Redesigning a nanobody against a Streptomyces DUF4232 protein

The target, a DUF4232 domain-containing protein from Streptomyces (possibly a single domain of it): MSRPLNHLLLTLTNTGDRTCYAYYAPGLRFDDAQAAFPVLDDSKPQAVVTLDPGQSAYAGIGLTGEPGAGPSPREATRLQVHFSARNGEGSTGTPVSLTLPSDTYWDDNGFVTYWQTEMADALTY

The starting nanobody, numbered sequentially and not by an antibody scheme: QVQLVESGGGLVQAGGSLRLSCAASGRISSTYAMGWFRQAPGKEREFVAVVDLKKGTTDYAHSVKGRFTISRDNAKNTVYLQMNSLKPEDTAVYYCAVLISGGGVRLTAYWGQGTQVTVSS

Folding the sequences together gives this model.
């Protein structure tokens, strides 16, 4: 069995002093891609993730799908993370931009999970 | 493409010491950090230690602070975890990873295969 490839873990931490919520899934955009990265519907948690101060939520990211399943992977240097609004339409707040490691590749068959309360649940997929 | 390879795990008696190594192949930006996580049987993966590759700033989980020391060798793209005063509770698979932080989020990437540490009483 080959080891997992191109799986990332995204952690969101409430560094404030008030309870907040991580709605649905993070919206991910690589470089200037027009479409958001596909969300894995099967990862939907039973309840909205609530974050008291200091708590974290987790999302798993599979950068590419199965080999040969579609267009060749593309390299990306930036990842924008968008946070879903409570009603599930659009995003809220300022997106976060992260500089990706060199040789990071993604394709349209990858996925991002919904936010999870437990790291293990985000890593299952 | 970056790969991380952990080594240095093994069986040790309580009170003993081990030194873990994590060698990275490929290029890792100095703006990132590298760190260690661990997963004990039946438990969730947890943070252990991190070192910022540019500033050298370190941080540790409370349960290991004072006993474990993370260090780096940027010339070799390698980080080390010196584990002293080991306890049976430190028994776990130890994973190395690259960490990228910004704006309240952290991206953890390039998980290694892990190295087993077993501390007998």
């Amino acid at each position: 069995m080959s080891r997992p490839l191109n799986h990332l873990l995204l952690t969101l931490t409430n560094t404030g002093d008030r309870t907040c919520y991580a709605y649905y899934a993070p919206g991910l955009r690589f470089d200037d891609a027009q479409a958001a990265f596909p969300v894995l519907d099967d990862s939907k948690p039973q309840a909205v993730v609530t974050l008291d101060p200091g708590q974290s939520a987790y999302a798993g990211i599979g950068l590419t799908g199965e080999p040969g399943a579609g267009p060749s992977p593309r390299e990306a240097t930036r990842l924008q993370v968008h946070f879903s609004a409570r009603n599930g339409e659009g995003s809220t707040g300022t997106p976060v931009s992260l500089t990706l490691p060199s040789d990071t590749y993604w394709d349209d068959n990858g996925f991002v999970t919904y936010w999870q309360t437990e790291m293990a649940d985000a890593l299952t997929y | 493409q970056v790969q991380l390879v952990e080594s240095g795990g093994g069986l040790v008696q309580a009170g003993g010491s081990l030194r873990l190594s994590c060698a990275a192949s490929g290029r890792i930006s100095s703006t990132y950090a590298m760190g260690w996580f661990r997963q004990a049987p039946g438990k969730e993966r947890e943070f252990v230690a991190v070192v910022d590759l540019k500033k050298g700033t370190t941080d540790y989980a409370h349960s290991v602070k004072g006993r474990f020391t993370i260090s780096r060798d940027n010339a070799k793209n390698t980080v080390y975890l010196q584990m002293n005063s080991l306890k049976p509770e430190d028994t776990a698979v130890y994973y190395c990873a690259v960490l990228i932080s910004g704006g309240g989020v952290r991206l953890t990437a390039y998980w290694g295969q892990g190295t087993q540490v077993t501390v007998s009483s």

The site centered on the edge of a target sheet. The nanobody's CDR3 loop ran alongside it, making backbone hydrogen bonds to target Leu9, Thr11 and Thr13, while its side chains met a hydrophobic patch including target Leu10, Phe83 and Leu98. CDR1 reached target Pro101, and the framework touched target Glu118, Met119 and Ala120. All structures and effects here were computed by comparing predicted interfaces, and none was measured.

The first variant combined G102L and R106S in CDR3. Gly102 had grazed target Val96 and Leu98, and the backbone of Arg106 had bonded to target Thr11. Predicted affinity fell sharply, leaving no reliable binding pose. Serine can make the same backbone bond, so that contact does not explain the loss.

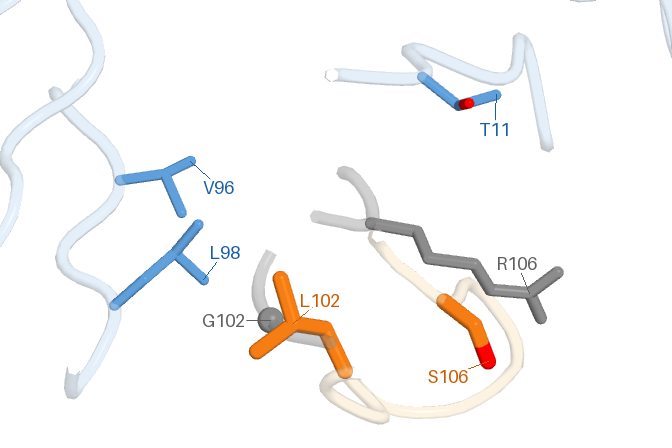
G102L and R106S overlaid on the earlier pose, with old side chains gray, new ones orange and target Thr11, Val96 and Leu98 blue. In every panel, a dashed line is a polar contact in that particular model; some don't hold up in repeat predictions, and the text doesn't count them.

Next came Y32P and T108Q. Tyr32, in CDR1, had packed against target Pro101 and hydrogen-bonded to the backbone of Thr99 and Leu100, while Thr108 paired with target Leu9. The modelled interaction got much weaker. Losing tyrosine's ring and hydroxyl could account for that, as could losing threonine's preference for an extended backbone.

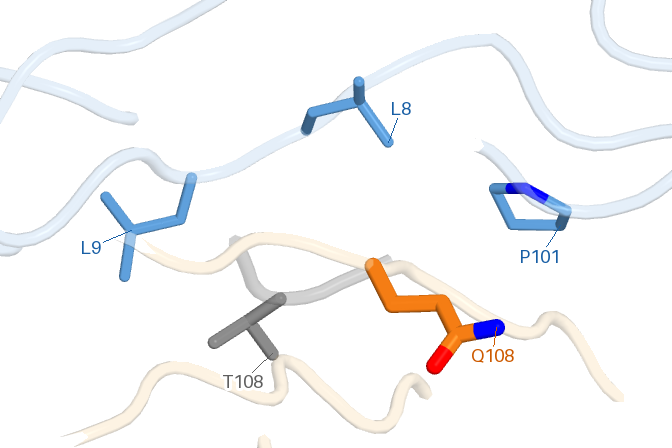
T108Q with target Leu8, Leu9 and Pro101.

G104P and A109L altered the two ends of the paired stretch, where Gly104 bonded to the backbone of target Thr13 and Ala109 brushed target Leu8. This variant scored far below the start. Its placement was uncertain, and neither substitution could be singled out.

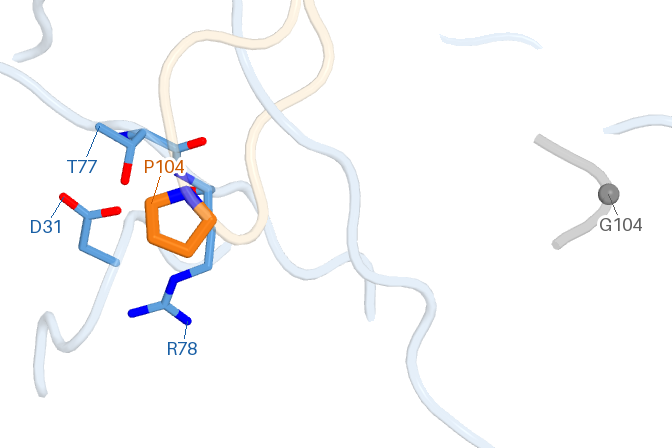
G104P overlaid on the earlier pose, with target Asp31, Thr77 and Arg78.

Y32L, T108N and Y110H replaced both tyrosines resting on target Pro101, plus the threonine paired with target Leu9. Predicted affinity decreased steeply. Aromatic rings stack well against proline, and leucine and the smaller histidine may have been poor stand-ins.

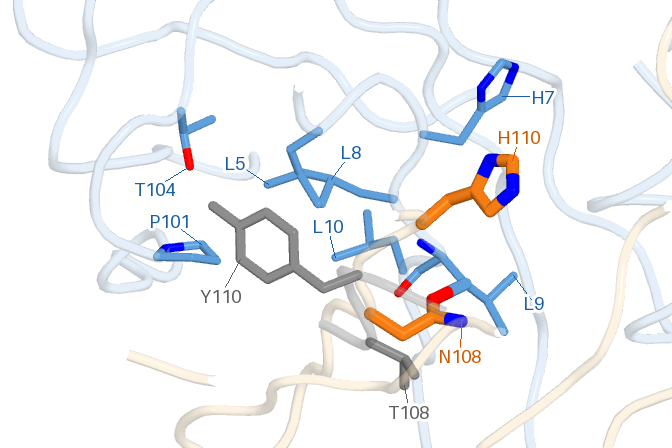
T108N and Y110H with target Leu8, Leu9 and Pro101.

G102S and A109L changed two small residues with only glancing contacts, to target Val96 and Leu98 and to target Leu8 respectively. Predicted affinity rose, making this the best design so far. Leu109 now packed against target Leu5 and Pro101, while Ser102 lightly touched target Val96, Ser97 and Leu98. Elsewhere, Ile100 lost contact with target Pro101, and Val105 with target Leu12 and Leu98. Leucine's longer hydrophobic reach is a plausible source of the gain, though serine may have contributed. Both were carried forward.

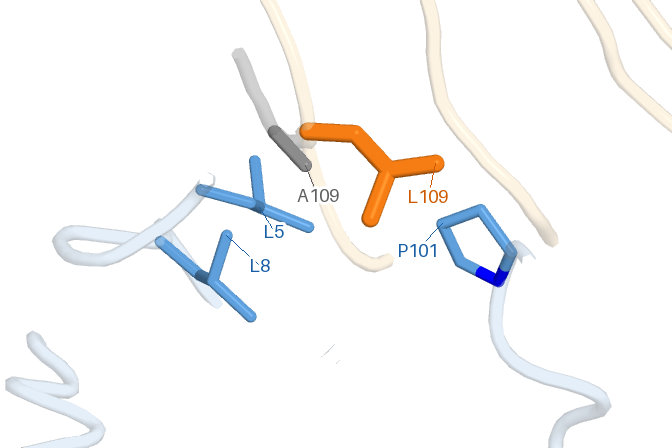
A109L with target Leu5, Leu8 and Pro101.

On that background, G104P and R106S replaced the residues whose backbones bonded to target Thr13 and Thr11. The pair was expected to hurt badly, and no convincing complex formed. Each had already appeared in a poorly scoring variant, so the cause stayed ambiguous.

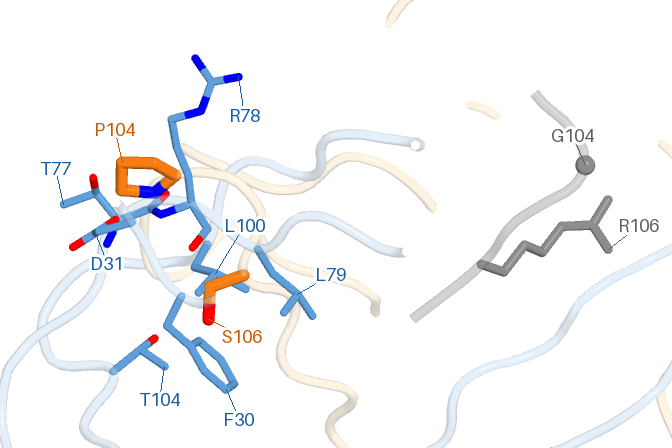
G104P and R106S overlaid on the earlier pose, with target Phe30, Asp31, Thr77 and Arg78.

Another variant joined K54S, at a CDR2 position with no steady target contact, to G104P opposite target Thr13. It scored far below the best design so far. Proline restricts the backbone, which may not have suited the loop as it then stood, although an indirect effect of losing Lys54 was also possible.

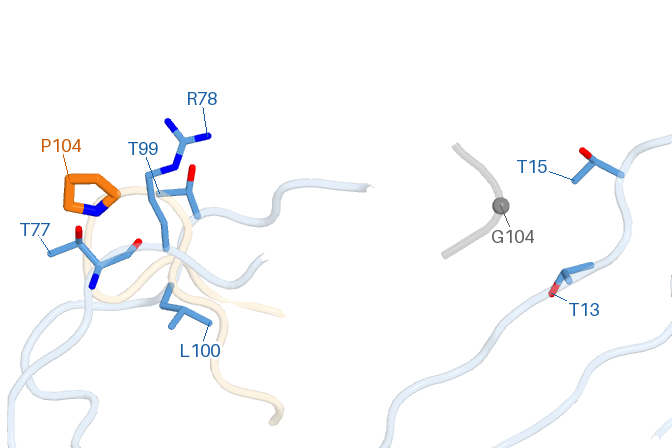
G104P overlaid on the earlier pose, with target Thr13, Thr15, Thr77 and Arg78.

Y32R and T108K put positive charges where the nanobody had packed against target Pro101 and paired with target Leu9. The modelled interaction weakened greatly. Long, flexible, charged side chains probably had little to gain in these largely nonpolar surroundings.

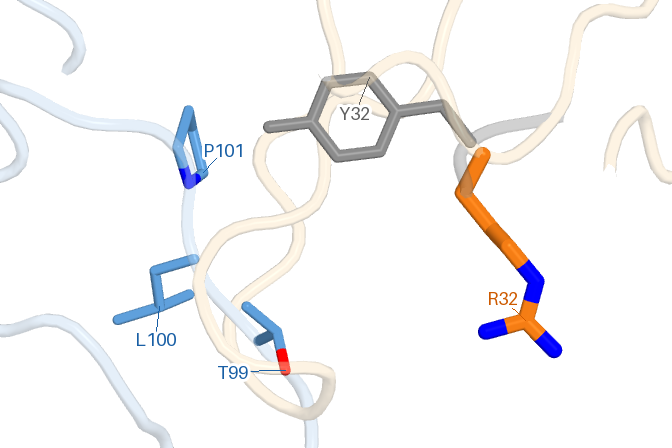
Y32R overlaid on the earlier pose, with target Thr99, Leu100 and Pro101.

I100Q and L109I followed. Ile100 had rested on target Leu98, and Leu109 on target Leu5 and Pro101. Predicted affinity dropped a long way, with no dependable pose. Glutamine may have pushed a polar group against the hydrophobic patch, or isoleucine, which branches nearer the backbone, may have fitted worse than leucine.

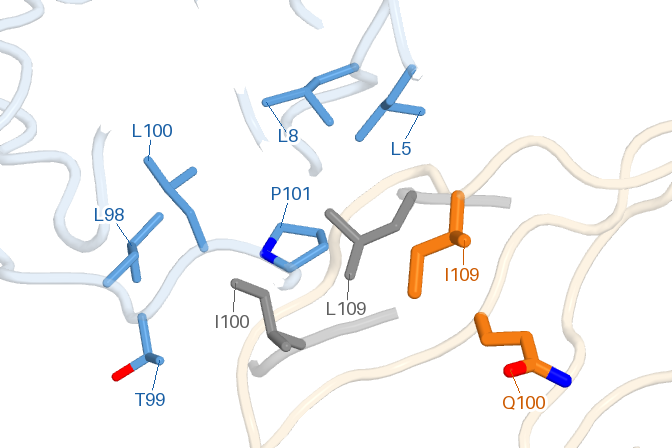
I100Q and L109I with target Leu5, Leu98 and Pro101.

Y32I, S101W and V105L came together. Tyr32 had lain against target Pro101, Ser101 had skimmed target Leu98, and Val105 had nestled among target Leu10, Phe83 and Val96. The trio was expected to hurt severely. Two larger side chains may have crowded the patch, but the tyrosine ring was also gone.

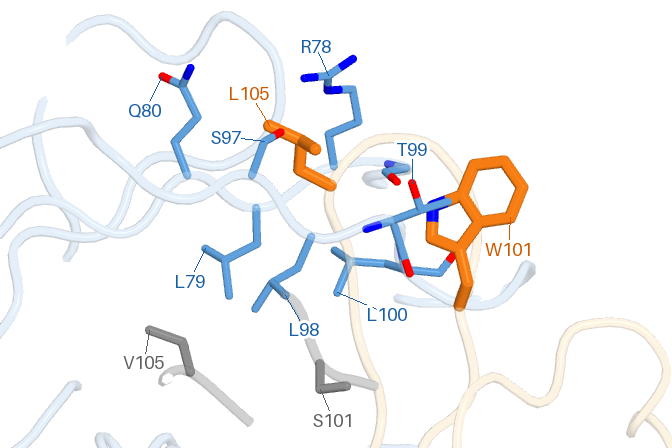
S101W and V105L overlaid on the earlier pose, with target Leu79, Ser97 and Leu98.

L107R and L109P exchanged two leucines, the first packed among target Leu8, Leu10 and Leu98 and the second against target Leu5 and Pro101. The modelled interaction became far weaker. Burying arginine among leucines is usually costly, and proline could have distorted the end of the paired strand.

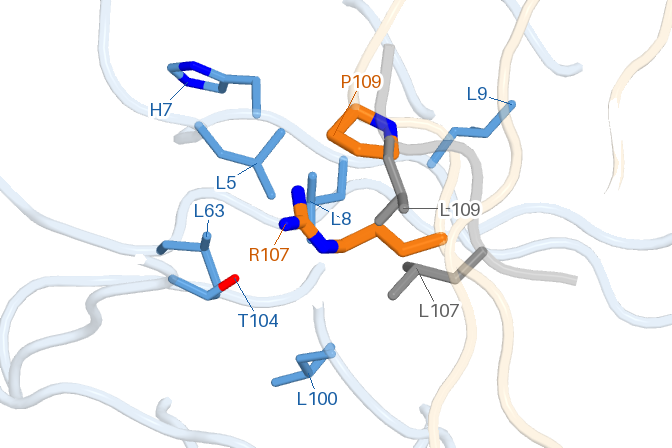
L107R and L109P overlaid on the earlier pose, with target Leu5, Leu8 and Leu9.

I100A shortened the side chain on target Leu98, accompanied by G104P opposite target Thr13. Predicted affinity increased, and both substitutions entered the best design so far. Pro104 packed against target Leu12 and kept the backbone bond to Thr13, evidently through its carbonyl, since proline has no amide hydrogen. Ala100 only grazed target Leu98 and Thr99. Ser102 gained packing on target Leu98 and a bond to the Ser97 backbone, and Tyr32 regained its bond to target Thr99. Every earlier Pro104 variant had retained Ile100, so the smaller alanine may have let a stiffer loop settle into place.

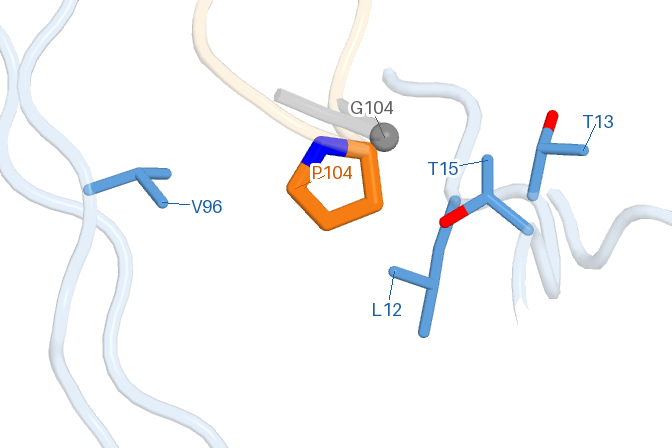
G104P with target Leu12, Thr13, Thr15 and Val96.

Y32H and L109E then changed two residues packed on target Pro101, of which Tyr32 also bonded to the backbone of target Thr99 and Leu100. Predicted affinity fell heavily. Histidine may have been too short for those bonds, and glutamate brought a charge to a hydrophobic contact.

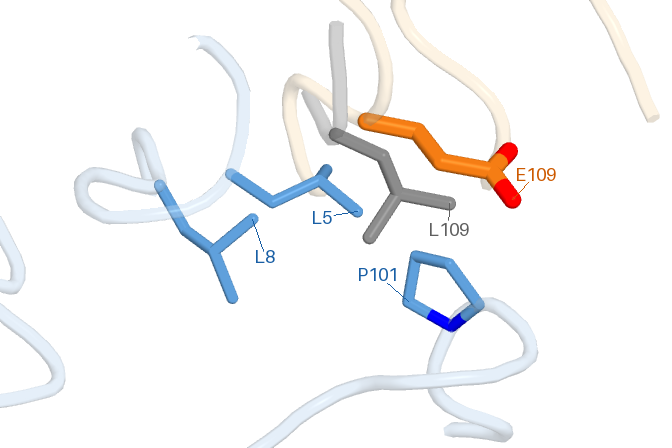
L109E with target Leu5, Leu8 and Pro101.

A33Y, D52S and S102R were tried together. Ala33 and Asp52 had no steady target contacts, whereas Ser102 touched target Leu98 and bonded to the Ser97 backbone. This variant scored above the best design so far and replaced it. Arg102 traded serine's contacts for packing on target Val96, presumably through its hydrocarbon stem, and framework Glu44 gained a bond to the backbone of target Ala120. Tyr33 and Ser52 still made no steady contact, so the source of the gain was unclear.

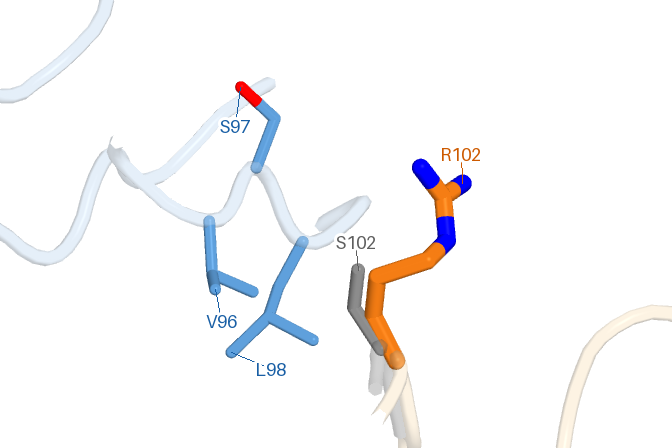
S102R with target Val96, Ser97 and Leu98.

Y32M, T108V and L109R replaced the tyrosine on target Thr99 and Pro101, the threonine paired with target Leu9, and the leucine on target Pro101. Predicted affinity decreased sharply, and the pose became unreliable. Valine preserves threonine's shape, making the lost ring and the added charge the likelier causes, though none was tested alone.

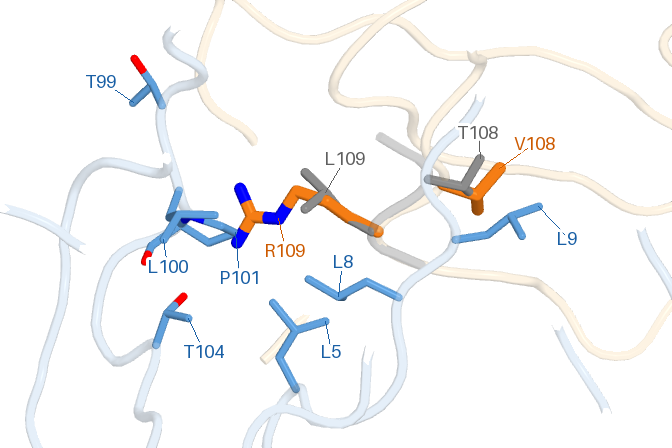
T108V and L109R overlaid on the earlier pose, with target Leu8, Leu9 and Pro101.

The best design overall carried A33Y, D52S, I100A, S102R, G104P and A109L. It scored far above the start, with a confidently predicted interface.

Its sequence: QVQLVESGGGLVQAGGSLRLSCAASGRISSTYYMGWFRQAPGKEREFVAVVSLKKGTTDYAHSVKGRFTISRDNAKNTVYLQMNSLKPEDTAVYYCAVLASRGPVRLTLYWGQGTQVTVSS

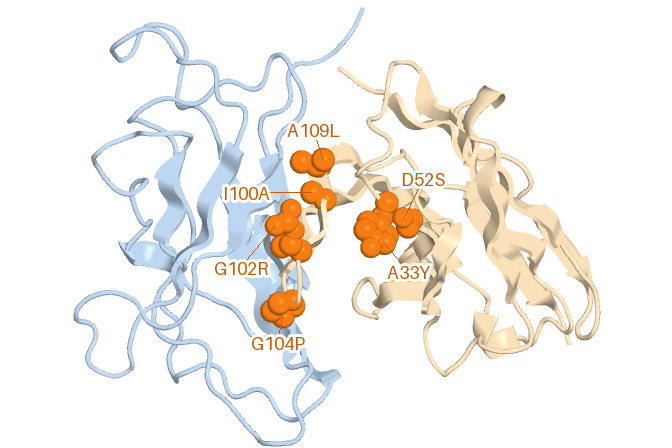
The final complex, with the target pale blue, the nanobody pale orange and side chains that differ from the start as orange spheres.

The predictions favor a CDR3 that extends the target's sheet, with nanobody positions 104, 106 and 108 pairing to target Thr13, Thr11 and Leu9. Between them, hydrophobic Val105 and Leu107 fill the patch around target Leu10, Phe83 and Leu98. Target Pro101 appears to want aromatic and aliphatic partners, supplied by Tyr32, Leu109 and Tyr110, with Tyr32 also bonding to the backbone of target Thr99. Proline at nanobody position 104 was favored only alongside alanine at 100, and position 102 accepted serine or arginine. At the margins, framework Phe37 and Arg45 cover target Met119, and Gln1 and Gln3 meet the target's N-terminus.

The predictions argue against charges at nanobody positions 107 and 109, extra bulk at 101 and 105, and replacing Tyr32, Arg106 or Thr108. Because every substitution came with others, these warnings describe unfavorable combinations and do not settle the effect of any one residue.